# Tuning an antibody Fv against dihydrolipoyl dehydrogenase

A phenylalanine in a target loop, ringed by antibody side chains, was the landmark of this binding site. The target was dihydrolipoyl dehydrogenase from Verrucomicrobiota (possibly just one domain), and the binder was an antibody Fv. All structures and outcomes below were predicted by computation, and none was checked in an experiment.

Target sequence: MGVEKAGVKTDERGFVIVDDYGRTNVGNIYAVGDVTGRMQLAHYATSQGLTVAENACKLTLQRFETVVPSVIFTIPEAASVGLTETMAKAEGRDIQIAKFRFGGLGRAVAAAETMGFVKLITDPGTDQLLGAAVVGPHATELIAELTVAVRAEITAKELAGTIHAHPTFSEAWMEAAHAVHGLCVHAPPKKR

Starting design: VH: QVQLQQPGADLVRPGVSVKLSCKASGYDFTYYTLNWVKQRPGQGLEWIGMISPGEGKTRLSQKFKDKATLTVDKSSSTAYMQLSSPTSEDSAVYYCARESLIHKYFDYWGQGTLVTVSA VL: DIVLTQSPASLTVSLGQRATISCRASKSVERNGRNRLEWYQQKPGQPPKLLIYRASFLQSGIPARFSGSGSRTDFTLTINPVEADDVATYYCQQTYDAPLTFGGGTKLEIK

The two are predicted to dock like this:
């Protein structure tokens, strides 16, 4: 699993020790689902993972100097960076949201790893990426692209216009960015 | 709705430290950096510094490094600025302002506290 | 420290006319094609209110007669047409680098 190299504590059965919010003893690392031993049904792990990733992203926004992603070591993995949909809704902040499911992605289908989606949150005025979330295969690696993009104040238009290698899981970001502007290459545009 | 509540006035004797408060409501206090701004009567705005309520980290402008101390009380969602050794030069309105996420502009401001340092 | 110089210090215009306020930065506040420059309005006895962010983007709820332009070191706030409610002092602020400095202000008055 590799979590011990990050200093994360496990119990005698190898399950990651967490609190009721999925927090480990390492501040920016959360765990849910099978690795915790608390909830092992696939449906609950997916839902728990997304919830924990978005909550972890809120905690990382407590820092004023850097954009910091939060990662969740579940199957499927989850990760988040920047503003969450929940935070924006709570404040009445104007945002645009776009999602792209891995089931619409050739690489994911070919790898038989289609559970989950990516999500982008943008500012309607500037088109800047304010936040991102991913649940699915390689989510903890995939979030790095958006961590850079959010930190560099990249727009959804710039992301959509960035050539991604084909076929790759990272194409999901490009597709989600196209969906912000109603230009989706691999799936129908999101109805308003 | 987001609010930053500050006392309207504070009368201060020279040399006696004063602690100004800024109580936040309507949002999660720990998610947003708070900034402090000074405005002397009839003059412009001057940035004092900022604090991350979640980590308690601060950054002060060089001018205020030995004058201001920024703290928070997370349990009451209140930020504080302490002015040490006040002089007449410290007589001003002091604002707290919330920094927007990502863009860092000040989206919500308190009404300000008028500090008067008596001679 | 990035110094912001506003001009004029005071401006008197007639109702319905155009007001133009300048802000000049001592170094570029541009990063990745976006200028970290904001405009605030402050009425007497009130805290500042955000009008424009990133030099040219109108904050939600602000009338379209306010606009911002410029890049790198030279920025302009334009009010057109000027209305009686616009009597205030206007400040630019840079959010490029700490300390987050403000311009000296421009007081707008109506003839």
């Amino acid at each position: 699993m590799g979590v011990e190299k990050a200093g994360v504590k496990t119990d005698e059965r190898g399950f990651v020790i967490v609190d009721d919010y999925g927090r480990t003893n390492v501040g920016n690392i959360y765990a849910v689902g099978d690795v915790t031993g608390r909830m092992q049904l696939a449906h609950y792990a997916t839902s728990q993972g997304l919830t924990v990733a978005e909550n972890a992203c809120k905690l990382t926004l407590q820092r004023f100097e850097t954009v910091v992603p939060s990662v969740i070591f579940t199957i499927p993995e989850a990760a988040s960076v920047g503003l969450t949909e929940t935070m924006a809704k709570a404040e009445g902040r104007d945002i645009q949201i776009a999602k792209f499911r891995f089931g619409g992605l050739g690489r994911a289908v070919a790898a038989a790893e289609t559970m989950g989606f990516v999500k982008l949150i943008t500012d309607p005025g500037t088109d800047q990426l304010l936040g991102a979330a991913v649940v699915g295969p390689h989510a903890t690696e995939l979030i790095a692209e958006l961590t850079v993009a959010v930190r560099a104040e990249i727009t959804a238009k710039e992301l959509a216009g960035t050539i991604h290698a084909h076929p790759t899981f990272s194409e999901a970001w490009m597709e989600a960015a196209h969906a912000v502007h109603g230009l989706c290459v691999h799936a129908p545009p999101k109805k308003r | 709705q987001v609010q930053l509540q500050q006392p309207g006035a504070d009368l201060v004797r020279p040399g006696v430290s004063v602690k100004l408060s800024c109580k936040a409501s309507g949002y999660d206090f720990t998610y947003y950096t708070l900034n402090w701004v000074k405005q002397r009567p009839g003059q412009g705005l001057e940035w004092i510094g900022m604090i991350s309520p979640g980590e308690g980290k601060t950054r002060l402008s060089q001018k205020f490094k030995d004058k201001a101390t920024l703290t928070v009380d997370k349990s009451s969602s209140t930020a504080y600025m302490q002015l040490s050794s006040p002089t007449s030069e410290d007589s001003a309105v002091y604002y707290c302002a919330r920094e927007s996420l990502i863009h860092k502009y000040f989206d919500y401001w308190g009404q300000g506290t008028l500090v008067t340092v008596s001679a | 420290d990035i110094v912001l110089t506003q001009s004029p210090a005071s401006l008197t215009v007639s109702l319905g006319q155009r007001a133009t306020i300048s802000c000049r930065a001592s170094k570029s506040v541009e990063r990745n094609g976006r200028n970290r420059l904001e405009w605030y309005q402050q009425k007497p006895g009130q805290p500042p209110k955000l009008l424009i962010y990133r030099a040219s983007f109108l904050q939600s709820g602000i009338p379209a007669r306010f606009s911002g332009s410029g890049s790198r070191t030279d920025f302009t706030l334009t009010i057109n047409p000027v209305e009686a409610d616009d009597v205030a002092t206007y400040y630019c602020q840079q959010t490029y680098d700490a300390p987050l400095t403000f311009g000296g202000g421009t007081k707008l008055e109506i003839k």

Numbering runs sequentially along each chain. Binder residues are marked VH or VL, and unmarked residues belong to the target.

At the start, the phenylalanine, F64, lay against VH T33, M50, S52, K57 and R59. CDR-H3 reached L61, M87, R93, D123 and L130, while VL covered G125 and T126 and faced E153 with arginines. Each step mutated the working design, meaning the best one found so far.

## Step 1: VH Y32->H

The CDR-H1 mutation VH Y32->H scored below the starting design. The tyrosine had rested against E91 and hydrogen-bonded to it. A shorter histidine may have failed to reach that carboxylate, but the variant could not be placed reliably, so its contacts were unknown. The tyrosine stayed.

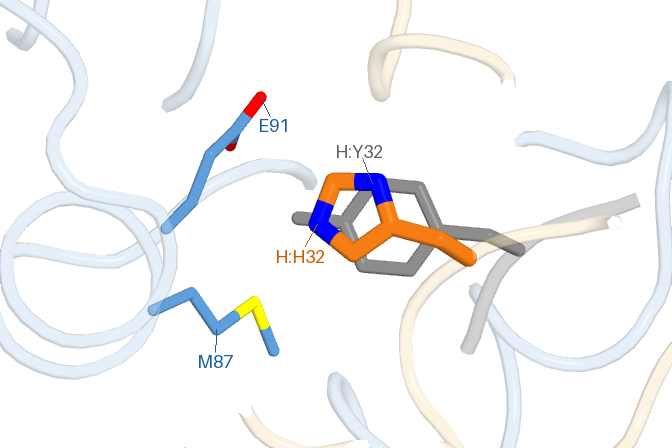
VH Y32->H near M87 and E91, with the old side chain gray, the new one orange and target residues blue. These views use one predicted model apiece and draw its polar contacts as dashes; the text follows the consensus of the predictions, so the two can differ.

## Step 2: VH K57->E + VH H103->L

Predicted affinity increased greatly with VH K57->E + VH H103->L, which became the working design. In CDR-H3, the histidine had contacted D123 and hydrogen-bonded to Q128. Leucine gave up that bond, kept D123 and added L130, a natural partner for a nonpolar side chain. In CDR-H2, glutamate lay against F64 as lysine had. Backbone atoms of Q62 and F64 also gained hydrogen bonds with VH E55 and VH K104, respectively. Better hydrophobic packing was a plausible cause, although neither mutation was tried alone.

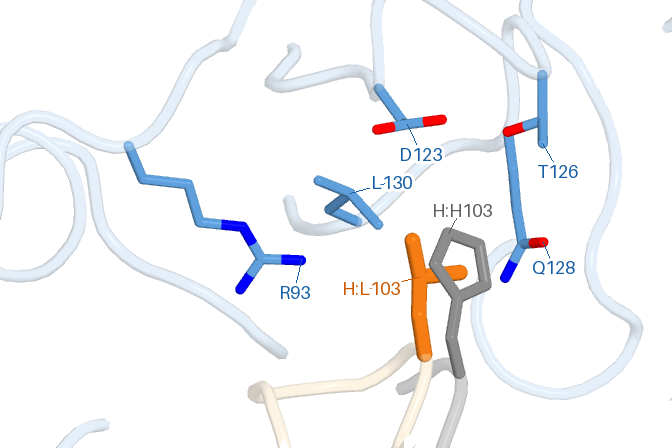
VH H103->L among R93, D123, T126, Q128 and L130.

## Step 3: VH T33->G + VH L103->F + VL R36->F + VL Y53->T

The combination VH T33->G + VH L103->F + VL R36->F + VL Y53->T badly underperformed in silico and was dropped. Previously, VH T33 had touched F64, VH L103 had met D123 and L130, VL R36 had formed a salt bridge with E153, and VL Y53 had hydrogen-bonded to D123. The variant gave no trustworthy complex. Disturbing so much of the interface probably hurt, but no single mutation could be blamed.

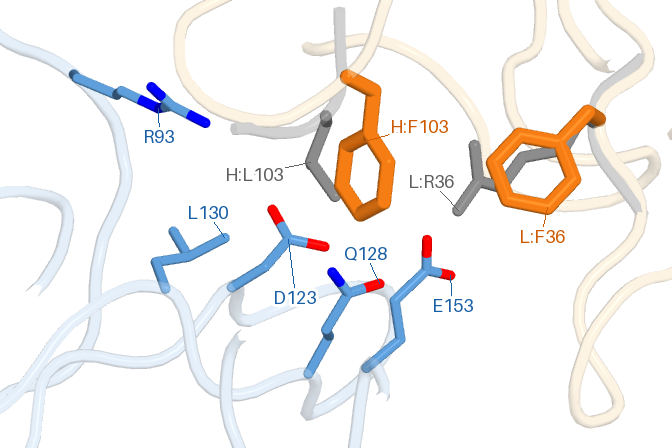
VH L103->F and VL R36->F, overlaid on the earlier pose, with R93, D123, Q128, L130 and E153.

## Step 4: VL F57->Y

VL F57->Y left predicted affinity essentially unchanged. Either ring at this CDR-L2 position lay against G125 and T126, and the added hydroxyl found no hydrogen-bond partner on the target. The working design kept phenylalanine.

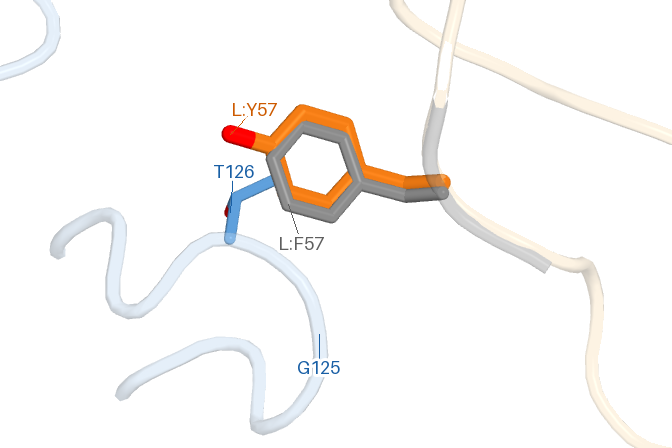
VL F57->Y beside G125 and T126.

## Step 5: VH Y31->F

With VH Y31->F, the variant scored about level with the working design and was not adopted. Both rings contacted K58, Q62 and M87 from CDR-H1, suggesting that the hydroxyl contributed little.

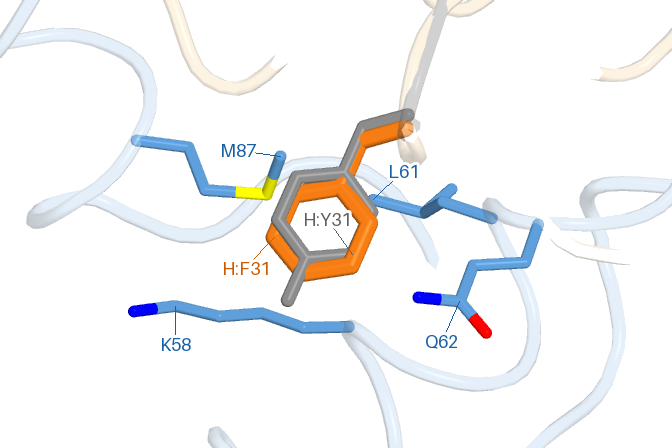
VH Y31->F with K58, L61, Q62 and M87.

## Step 6: VH T30->D + VH I51->V + VH I102->K + VL R54->Y

Together, VH T30->D + VH I51->V + VH I102->K + VL R54->Y were predicted to impair binding, and none was kept. VH D30 lost threonine's hydrogen bond to Q62, and VL Y54 retained contact with T126 but lost arginine's salt bridge to E153. Where VH I102 had nestled against L130, lysine only grazed T66, V67, Q128 and L130, perhaps because a charge suited this partly nonpolar patch poorly. VH position 51 remained at the fringe of F64. Any of the losses could have mattered.

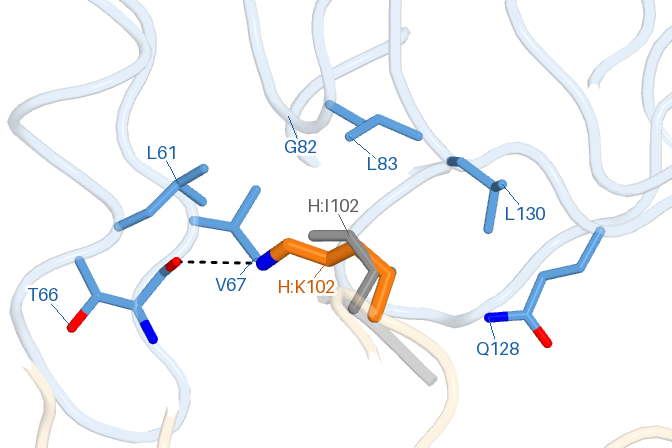
VH I102->K amid target residues including T66, V67, Q128 and L130.

## Step 7: VH Y31->D + VH E55->T + VH K104->E + VL F57->Y

The variant carrying VH Y31->D + VH E55->T + VH K104->E + VL F57->Y outperformed the working design in silico and replaced it. The Fv shifted, and R63 changed partners. VH E55 had lain against that arginine, whereas threonine merely brushed Q48. In CDR-H3, VH E104 traded lysine's hydrogen bond to the F64 backbone for a salt bridge with R63, and VH E99 formed one too.

VH D31 kept only M87 among tyrosine's neighbours, VL Y57 still covered G125 and T126, and VH I102 gained V150. The hydrogen bonds from VH T30 and VH S52 to Q62 disappeared, as did the salt bridge from VL R54 to E153. The acidic setting around R63 may have outweighed these losses, though the mutations were not separated. Step 4 suggested that VL Y57 was just a passenger.

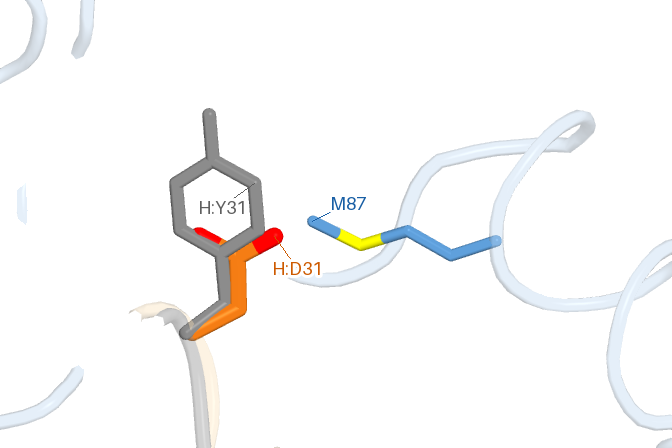
VH Y31->D beside M87, with the old binder overlaid on the new pose.

## Step 8: VH D31->I + VL Y53->T + VL Y57->K + VL A98->V

Predicted affinity decreased with VH D31->I + VL Y53->T + VL Y57->K + VL A98->V, so the working design stood. The framework residue VL Y53 had hydrogen-bonded to D123 and leaned on T126, but threonine made no lasting contact. VL K57 bonded to the G125 backbone while losing T126, and VH I31 only skimmed M87. VL V98 added R63 to alanine's contact with L61. Removing both aromatic rings from the loop around T126 was one likely cost.

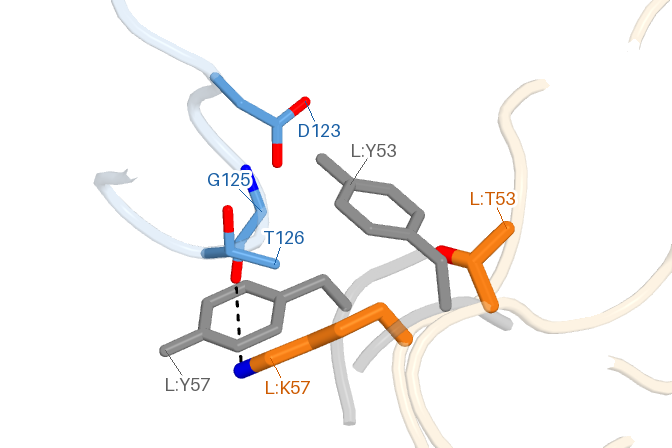
VL Y57->K and VL Y53->T near D123, G125 and T126.

## Step 9: VL R36->E

The charge reversal VL R36->E scored below the working design and was discarded. This CDR-L1 position sat between opposite charges. Arginine paired with E153 while tolerating nearby R63, and glutamate paired with R63 while lying close to E153. VL N32 also lost its packing against E153, although VL R54 regained a salt bridge there. Since R63 already had acidic partners, another was perhaps worth less than the original pairing.

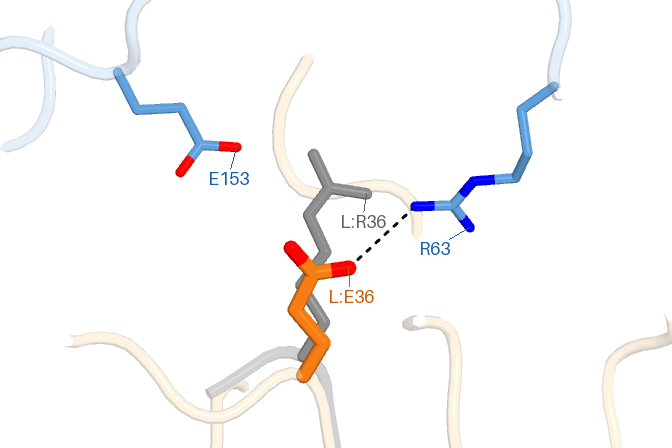
VL R36->E with R63 and E153.

## Step 10: VH L101->F + VL Y57->L

VH L101->F + VL Y57->L was predicted to impair binding severely, and both mutations were rejected. In CDR-H3, phenylalanine preserved leucine's contacts with L83 and M87 and its backbone hydrogen bond to R93, and added T66 and G82. VL L57 still touched G125 and T126. Elsewhere, VH Y32 and VH S100 gained interactions, while VH I102 lost V150, VL Y53 lost T126, and VL S60 lost a hydrogen bond to D94. These mixed changes did not explain so large a drop.

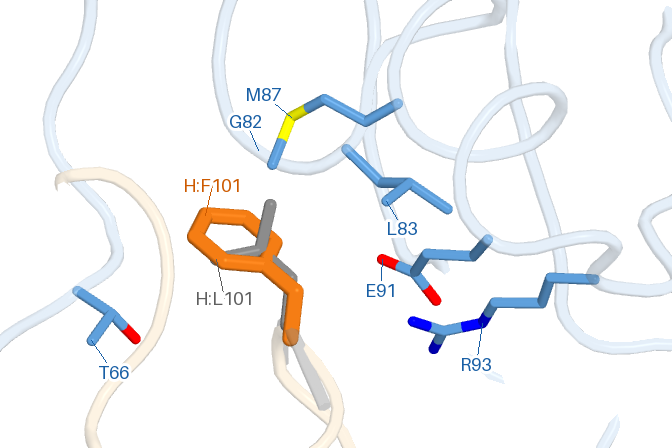
VH L101->F among T66, G82, L83, M87, E91 and R93.

## Step 11: VL A98->L

The single mutation VL A98->L was predicted to improve binding and entered the working design. From CDR-L3, alanine had reached only L61, whereas leucine extended along L61, Q62 and R63. VH M50 and VL L100 lost contact with R63, but the longer side chain's coverage of the loop apparently more than compensated. Valine had also extended that coverage in step 8, where the accompanying mutations may have hidden a benefit.

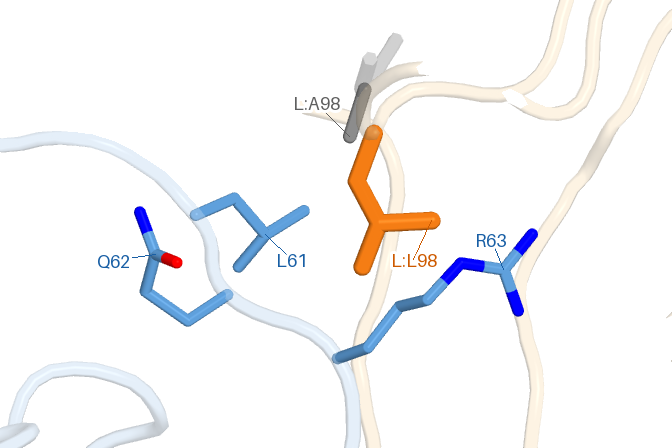
VL A98->L alongside L61, Q62 and R63.

## Step 12: VH D31->W + VH R59->K

In silico, VH D31->W + VH R59->K made no clear difference, and the pair was not carried forward. Tryptophan kept M87 and added M39. In CDR-H2, lysine reproduced arginine's contact with F64 and hydrogen bond to the Q62 backbone, and also reached L61. Touching more residues did not by itself raise predicted affinity.

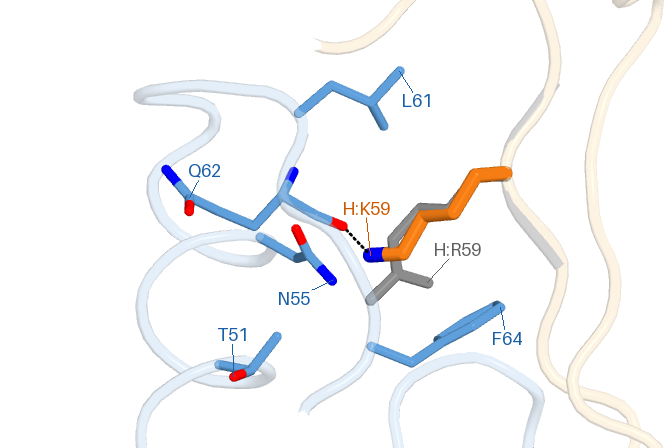
VH R59->K near T51, N55, L61, Q62 and F64, with the old binder overlaid on the new pose.

## Step 13: VH R98->W + VH E99->P + VH L101->F + VL R31->S

The set VH R98->W + VH E99->P + VH L101->F + VL R31->S scored far below the working design and was abandoned. Tryptophan touched E91 without arginine's salt bridge, and proline gave up glutamate's bridge to R63. The Fv moved, and F64 lost its packing with VH T33, S52 and E57. VH F101 added L59, G82 and a backbone hydrogen bond to E91, while VL S31 bonded to E153, which arginine had only grazed. These gains seemingly could not replace the lost charge pairs and the enclosure of F64.

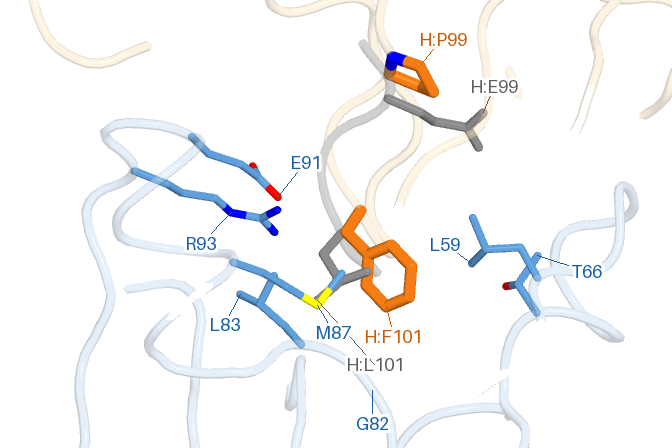
VH L101->F and VH E99->P with target residues including L59, G82, L83, M87, E91 and R93.

## Step 14: VH E57->Y + VH T58->A

The CDR-H2 pair VH E57->Y + VH T58->A underperformed in silico and was set aside. Tyrosine kept glutamate's contact with F64 and added V52, while VH position 58 hardly met F64 in either form. The contacts offered no clear reason for the decline.

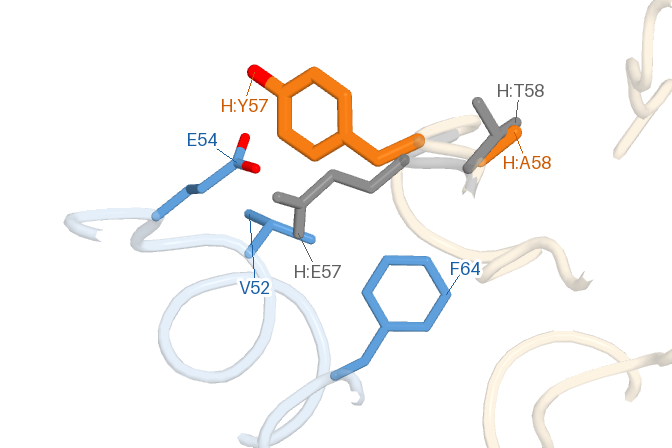
VH E57->Y and VH T58->A near V52, E54 and F64, with the old binder overlaid on the new pose.

## Step 15: VH L103->D

With VH L103->D, predicted affinity decreased sharply, so leucine stayed. Aspartate formed a salt bridge with R93, but it gave up the packing against D123 and L130 and brought a negative charge close to D123. Repulsion and the cost of stripping water from a carboxylate probably outweighed the new bridge.

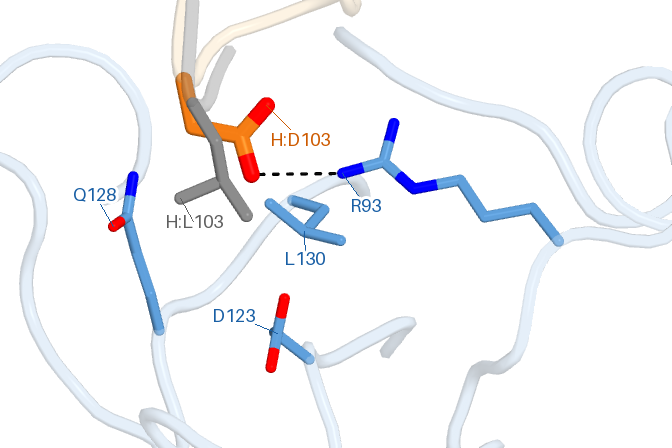
VH L103->D with R93, D123, Q128 and L130.

## The final design and what the predictions favored

The best design overall came from step 11 and scored far above the start. It carried VH Y31->D + VH E55->T + VH K57->E + VH H103->L + VH K104->E + VL F57->Y + VL A98->L, and its interface was predicted with confidence.

Final design: VH: QVQLQQPGADLVRPGVSVKLSCKASGYDFTDYTLNWVKQRPGQGLEWIGMISPGTGETRLSQKFKDKATLTVDKSSSTAYMQLSSPTSEDSAVYYCARESLILEYFDYWGQGTLVTVSA VL: DIVLTQSPASLTVSLGQRATISCRASKSVERNGRNRLEWYQQKPGQPPKLLIYRASYLQSGIPARFSGSGSRTDFTLTINPVEADDVATYYCQQTYDLPLTFGGGTKLEIK

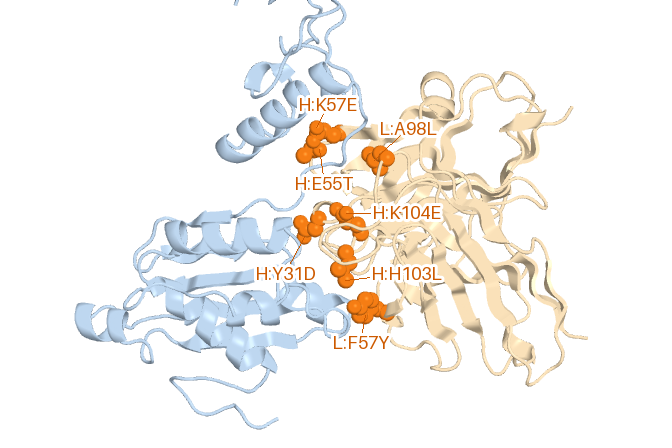
The whole final complex, with the target pale blue, the binder pale orange and side chains that differ from the start as orange spheres.

Along the loop from L61 to F64, the predictions favored enclosing F64 with VH T33, M50, S52, E57 and R59, meeting R63 with acids at VH 99 and 104, and placing leucine at VL 98. Toward L83, M87, L130 and V150, they favored aliphatic side chains at VH 101 to 103. The best design also retained VH Y32 and VH R98 for E91, VL R36 for E153, and aromatic rings at VL 53 and 57 beside T126. VH 31 appeared comparatively tolerant.

Single mutations argued against acids at VH 103 or VL 36 and against histidine at VH 32. Less directly, combinations argued against phenylalanine at VH 101, lysine at VH 102, proline at VH 99 and threonine at VL 53. Overall, the predictions favored keeping the middle of CDR-H3 aliphatic and choosing each charge to suit all its neighbours on the target.